# Mutations at the interface of a nanobody and a Mucorales protein

## The target and its site

The target is a ribosomal protein/NADH dehydrogenase domain-containing protein from Mucorales, possibly represented here by a single domain.

Target sequence: MSLRTLKSTKEILQQLKSGSGAAQLPSNISKIALTFALKGKNESASARHFLNENLPRIQYNNPQVEYEVNKVADANIKPTVTLHFRNGASKTLDIARVKSSTICDQIFAN

The site spans helical surfaces and a neighboring β-strand, offering both hydrophobic side chains and exposed backbone. The binder is a 123-residue nanobody, numbered sequentially rather than by an antibody scheme.

Starting nanobody: QVQLQESGGGLVQPGGSLRLSCAASGFTFSNYYMNWVRQAPGEGREWVSSINDGGDNTYYADSVKGRFTIARDNVKNTLYLLMDSLKSDDTAVYYCARSLIPLIDYLGLALSWGQGTQVTVSS

Folding the sequences together gives this model.
Amino acid sequence: MSLRTLKSTKEILQQLKSGSGAAQLPSNISKIALTFALKGKNESASARHFLNENLPRIQYNNPQVEYEVNKVADANIKPTVTLHFRNGASKTLDIARVKSSTICDQIFAN
Amino acid sequence: QVQLQESGGGLVQPGGSLRLSCAASGFTFSNYYMNWVRQAPGEGREWVSSINDGGDNTYYADSVKGRFTIARDNVKNTLYLLMDSLKSDDTAVYYCARSLIPLIDYLGLALSWGQGTQVTVSS
Repeated sequence: MSLRTLKSTKEILQQLKSGSGAAQLPSNISKIALTFALKGKNESASARHFLNENLPRIQYNNPQVEYEVNKVADANIKPTVTLHFRNGASKTLDIARVKSSTICDQIFAN
Repeated sequence: QVQLQESGGGLVQPGGSLRLSCAASGFTFSNYYMNWVRQAPGEGREWVSSINDGGDNTYYADSVKGRFTIARDNVKNTLYLLMDSLKSDDTAVYYCARSLIPLIDYLGLALSWGQGTQVTVSS
């Protein structure tokens, strides 16, 4: 399912209200940063799916959180999600070849 | 600090043309969808057009299809709206906005907004 095929407000809102990422984040998260290679191989495929499908759902349900996307030219970098916490700490998750729904589970488990 | 600054608005006659620009700073411009949204006097904000991060996918409201062209220059970090065949109904403040997906019908997904530039189409 792709958000690019949406035709109406009702269809868009339905796709943002359900599925992996359609929930309130732990209140201590202030920013989510996604990093992956522009031409990444299989290791970055889930990061691209996560960006296109899950991250917008998270944003819709958590508009107070900051979102950053870092697409980098170096094809050898590992794809990551970095969670920034309100106390100034951060945690970086290696998401190479991790299913996008599992990426969401890991984010919400904090 | 994320900044979006629109320019290029002005007074133009019906049938005329304008090119709007939006200069972006404080973020990696080429990583985001960019959007034009307008607000006519006394009205809510109306989505006009979106363009993906690479510039190869574009989206237009039915009211502007065939008349407006969205474009981006990822070297200059600038978004454009080329407006042709302008009508009085196009009179509005035009805002640029960045997002993770094309805004289309859901403006609440905008991550940041510019200050707007006034376009007035009047004989």

All structures and effects on binding described here come from computation, not experiment.

Initially, N31 and Y32 in the nanobody's CDR1 hydrogen-bond to the strand backbone at target V69, and D53 in CDR2 forms a salt bridge with target K71. CDR3 lays mostly hydrophobic side chains across the helices and target Y67. Each variant is made from and compared with the reference, the best design so far, beginning with the starting nanobody.

## The strand edge and the adjoining helix

The first variant is Y32V/Y59L. Binder Y32 rests on target V69 as well as bonding to its backbone, while binder Y59 has no consistent contact. The pair is predicted to be very harmful, and no reliable binding mode emerges. Valine lacks tyrosine's reach and hydroxyl, a plausible cause, although the two mutations cannot be separated.

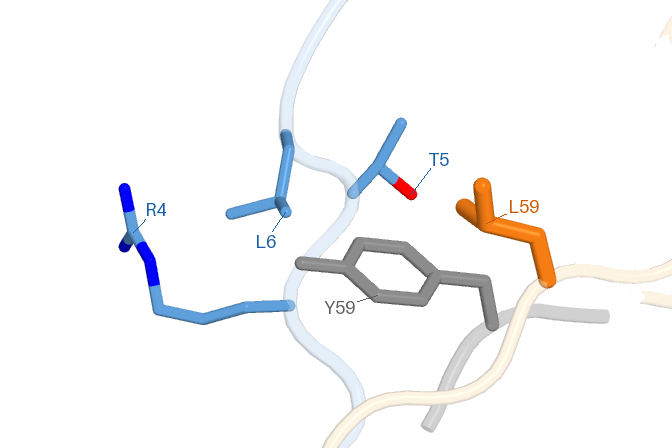
Binder Y59L is shown with target R4, T5 and L6, with the old side chain in gray, the new one in orange and target residues in blue. In every panel, a dashed line is a polar contact in that particular model; the text counts only contacts that most of the models share.

N31E/L100K introduces charges at binder N31, which bonds to target V69 and touches K71, and at binder L100, which contacts target L55. Predicted affinity is far lower. The nanobody cannot be placed with confidence, perhaps because both charged groups would have to shed water to enter the interface.

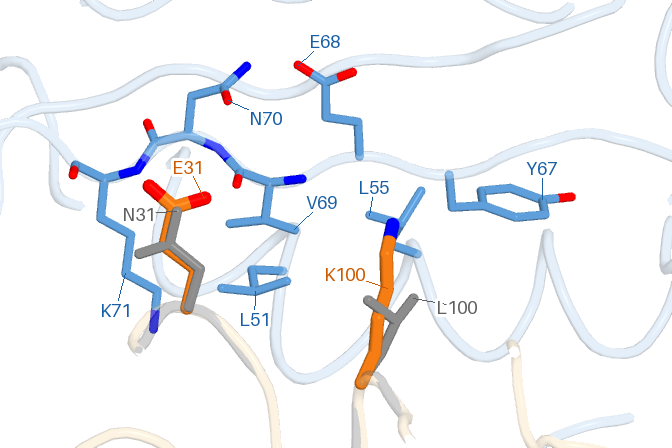
N31E/L100K is overlaid on the earlier design's pose, with target L55, V69 and K71.

L100F changes only the leucine that lies against target L55. It is predicted to be severely damaging and leaves the complex poorly defined. Since phenylalanine is also hydrophobic, the position may be sensitive to size or shape.

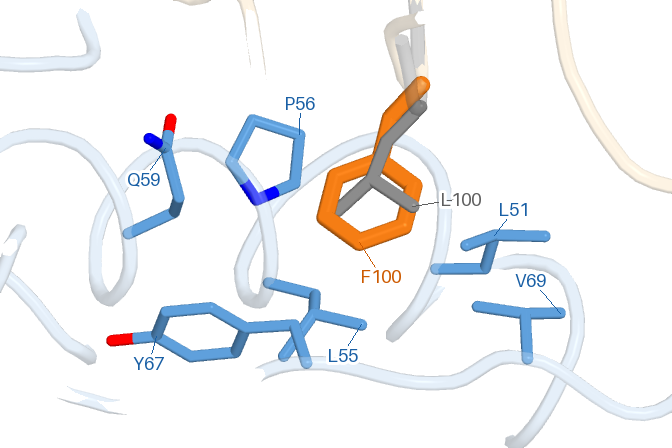
L100F is shown with target L51, L55, Y67 and V69.

N31E alone replaces the amide that meets target V69 and K71. Predicted affinity is again much lower, with no dependable structure, so this mutation needs no help from L100K to do harm. Asparagine can donate a hydrogen bond to a backbone carbonyl and glutamate cannot, which probably outweighs any attraction to K71.

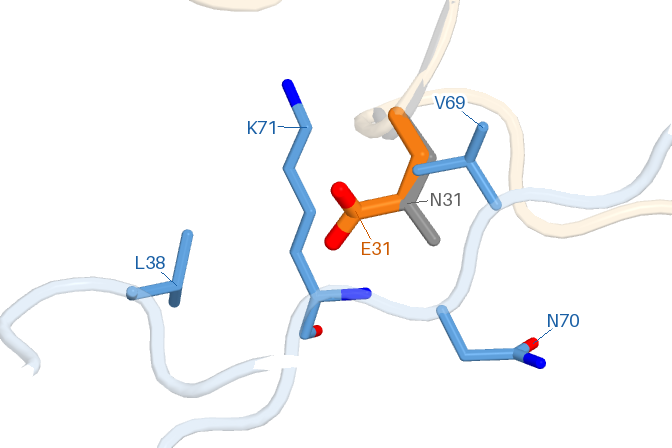
N31E is overlaid on the earlier design's pose, with target V69, N70 and K71.

N31W/N52Q replaces the same strand-binding asparagine and lengthens binder N52, which has no regular partner. The combination is predicted to be highly damaging. Its placement is uncertain, but an indole may be too bulky to reproduce the backbone bond, and a contribution from N52Q remains possible. The starting nanobody is still the reference.

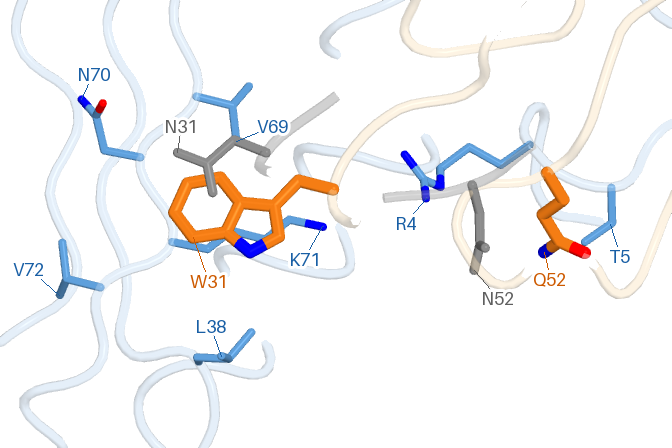
N31W/N52Q is shown with target R4, T5, V69 and K71.

## CDR3 across the helices and strand

In N57S/I101Y, the original asparagine makes no lasting contact and the isoleucine touches target P56. The variant is predicted to be helpful and becomes the reference. Binder Y101 keeps the P56 contact, reaches target L51 and hydrogen-bonds to its backbone. The nanobody shifts, bringing its L100 onto target V69 and its N31 off target K71. Tyrosine's combination of packing and hydrogen bonding is the likelier source of the gain, though this variant does not isolate it.

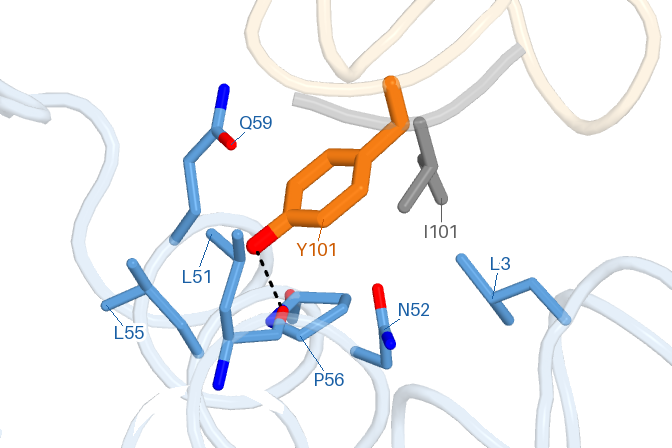
I101Y is shown with target L3, L51, L55 and P56.

Y59W/Y106F alters binder Y59, which only grazes target R4, and binder Y106, which sits against target L13, L16 and Y60. Predicted affinity is lower. W59 contacts target L6, binder N31 returns to target K71, and F106 lies against target I12, L13 and L16 but no longer Y60. Either the missing hydroxyl or the larger ring at position 59 could be responsible.

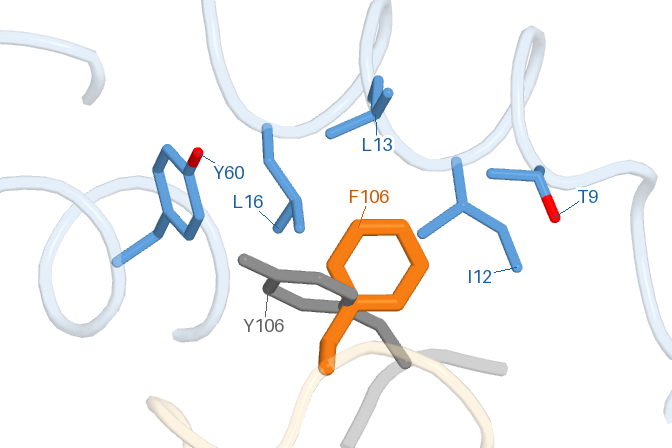
Y106F is shown with target I12, L13, L16 and Y60.

L111V shortens the binder leucine that meets target Y67. This small change is predicted to be very harmful, and no bound arrangement is well supported. The shorter, β-branched valine may fail to reach the aromatic ring.

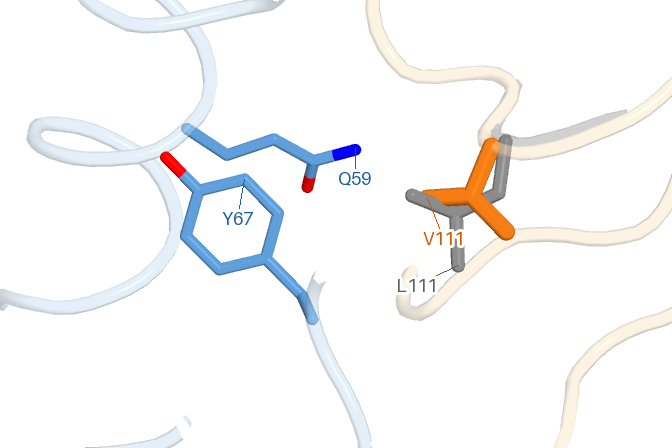
L111V is shown with target Q59 and Y67.

Y32H/L100Y changes binder Y32, which in this reference bonds to the backbone of target Y67, and binder L100, which contacts target V69. The variant has far lower predicted affinity. In a shifted pose, H32 has no stable contact, whereas Y100 touches target E68 and V69 and bonds to the V69 backbone. Binder Y106 also gains a bond to the backbone of target L13. These additions apparently cannot offset the loss of Y32, the cost of a ring at position 100, or both.

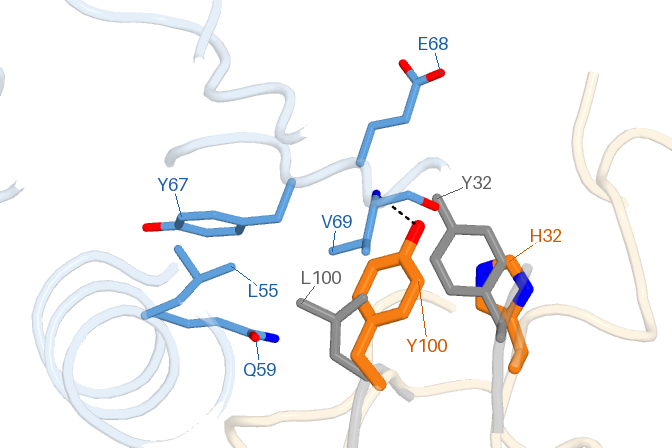
Y32H/L100Y is shown with target Y67, E68 and V69.

Y101G removes the side chain that bonds to target L51 and covers L51 and P56. It is predicted to be strongly damaging. Glycine holds no contact, and binder L100 leaves target V69, although binder N31 regains target K71. The lost tyrosine interactions probably explain the result, with added loop flexibility a possible further cost.

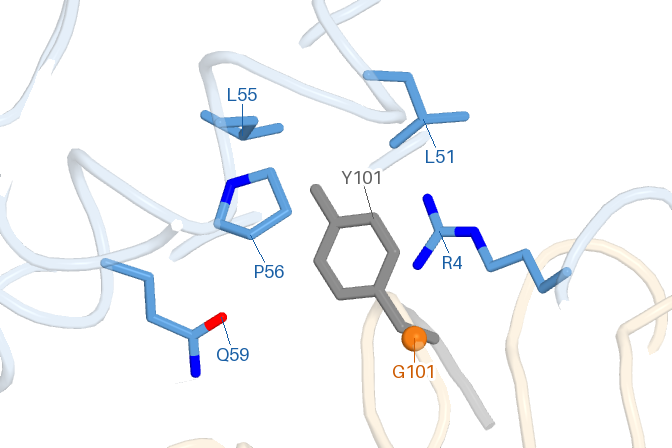
Y101G is shown with target L51, L55 and P56.

Y101I/Y106F replaces both the tyrosine on target L51 and P56 and the one on target L13, L16 and Y60. The pair is predicted to be harmful, so N57S/I101Y remains the reference. The pose shifts, with binder L100 again leaving target V69 and binder N31 meeting target K71. F106 keeps the same partners, while I101 touches only P56. This suggests that losing L51 matters, but Y106F may share the blame.

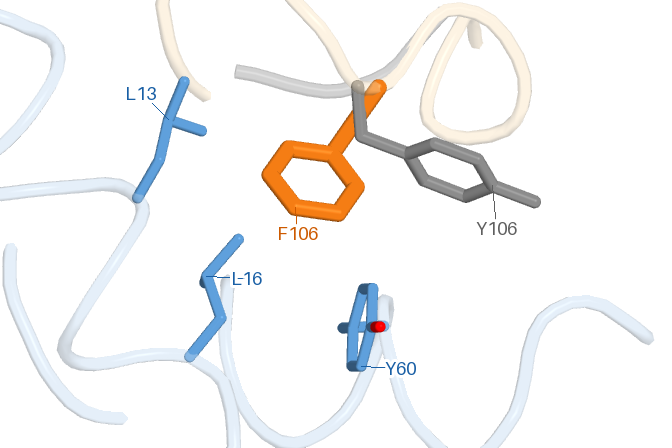
Y106F is shown with target L13, L16 and Y60, with the old binder overlaid on the new pose.

## The N-terminal segment and the backbone contacts

Y101N/D105H replaces the tyrosine at target L51 and P56 along with binder D105, which touches target L3. It is predicted to be advantageous and is carried forward as the reference. N101 retains only the bond to the L51 backbone. H105 settles against target K7, S8 and I12, bonds to the K7 backbone and uses its own backbone to bond to T9. Binder N31 and Y32 also recover their packing against target K71 and V69, respectively. Histidine probably drives the gain, since its ring can both pack and donate a hydrogen bond to exposed backbone.

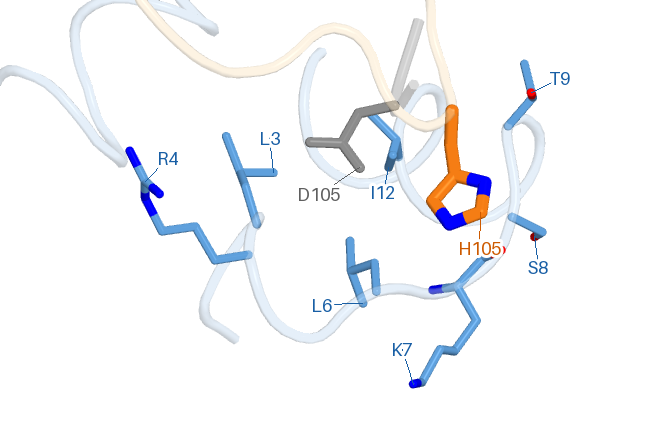
D105H is shown with target L3, K7, S8, T9 and I12.

Y32M/D53E affects binder Y32, which touches and bonds to target V69, and binder D53, which lies against target K71 in a salt bridge. Predicted affinity is much lower. E53 preserves the salt bridge, but M32 has no persistent contact. Binder N101 loses its bond to target L51, H105 leaves target S8, and Y106 trades target Y60 for I12. Methionine's inability to replace the tyrosine hydrogen bond is a likely cause, though the longer glutamate may also disturb the fit.

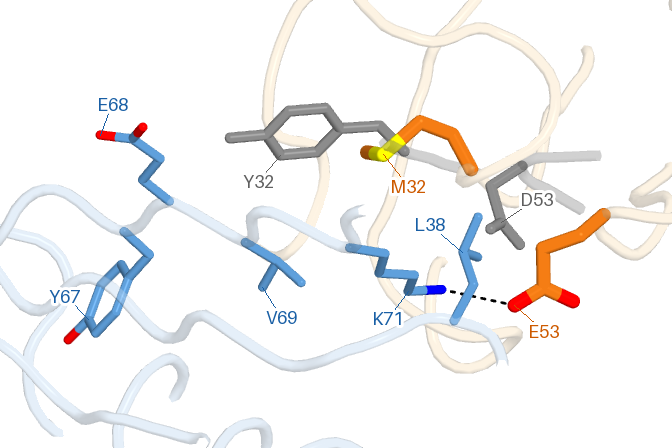
Y32M/D53E is shown with target Y67, V69 and K71.

H105W enlarges the residue that engages target K7, S8, T9 and I12. The mutation is predicted to be very damaging. Tryptophan keeps only the I12 contact, and binder N101 loses its bond to target L51, while binder L103 gains target P56. The indole seems unable to fit the loop in the geometry that histidine's hydrogen bonds require.

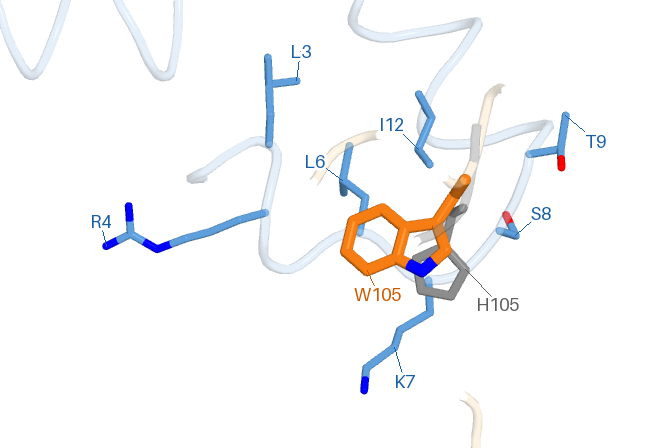
H105W is shown with target K7, S8, T9 and I12.

## The helix at L51 and P56

N101I restores the starting isoleucine in place of the asparagine bonded to the backbone of target L51. Predicted affinity is lower, and the reference keeps N101. I101 touches target P56 but makes no hydrogen bond. Binder L109 and L111 gain packing elsewhere, while D53, L100 and Y106 lose some. The backbone bond appears more valuable here than hydrophobic contact alone.

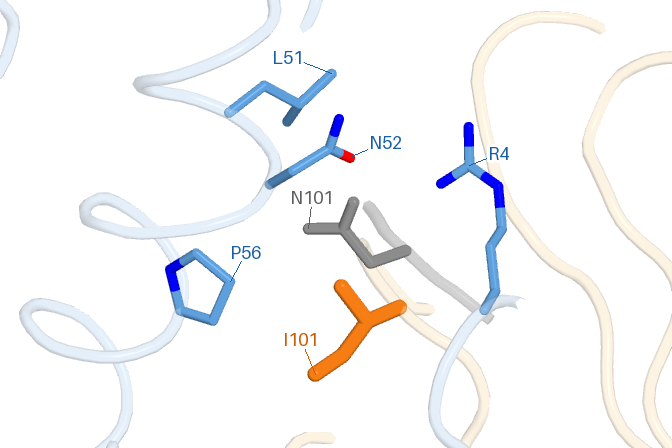
N101I is shown with target L51, N52 and P56.

N101Y exchanges the same L51-bonded asparagine for tyrosine. Predicted affinity is higher, and the variant becomes the reference. Y101 keeps the backbone bond and adds packing against target L3, L51 and P56. Binder Y59 and P102 now contact target R4, and H105 reaches target L3, while binder Y32, D53 and L100 give up packing against target V69, K71 and L55, respectively. Tyrosine seems to combine what asparagine and isoleucine offer separately.

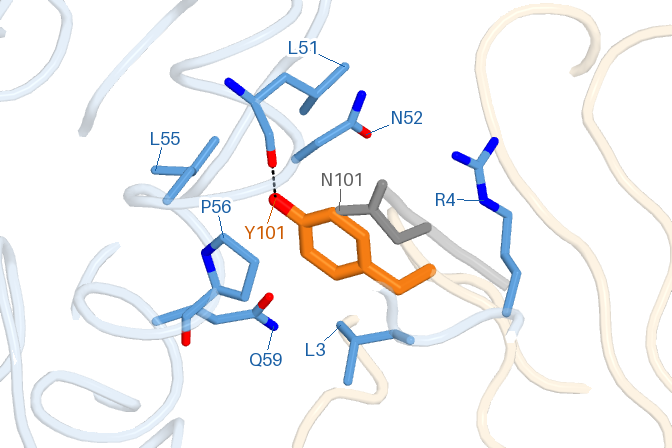
N101Y is shown with target L3, R4, L51 and P56.

## The interface as a whole

The best design carries N57S/I101Y/D105H. Its interface is modelled with confidence, and its predicted affinity is far higher than that of the starting nanobody. It differs from the earlier N57S/I101Y reference only by D105H, which supports a benefit from the histidine itself. N57S is never tested alone.

Final nanobody: QVQLQESGGGLVQPGGSLRLSCAASGFTFSNYYMNWVRQAPGEGREWVSSINDGGDSTYYADSVKGRFTIARDNVKNTLYLLMDSLKSDDTAVYYCARSLYPLIHYLGLALSWGQGTQVTVSS

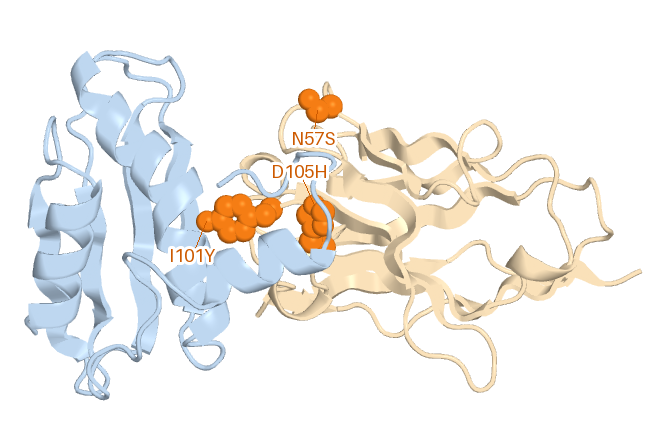
The final complex is shown with the target in pale blue, the binder in pale orange and side chains that differ from the start as orange spheres.

The predictions favor a binder that hydrogen-bonds to this target's exposed backbone while packing closely around it. At binder position 101, tyrosine does both at target L51 and is preferred to asparagine, isoleucine or glycine. At 105, histidine suits the N-terminal segment better than aspartate or tryptophan, in the final model bonding to target T9 and the backbone of T5 and K7. Along the strand, the favored designs keep binder N31 and Y32 on the backbone of target V69 and binder D53 paired with target K71. They also keep leucines at 100 and 111 against target V69 and Y67, with binder Y106 and the untested L109 around target Y60.

The predictions argue against glutamate at 31, an aromatic ring at 100 and shortening 111 to valine. Replacing binder Y32 or Y106 also looks unfavorable, although that evidence comes only from paired mutations.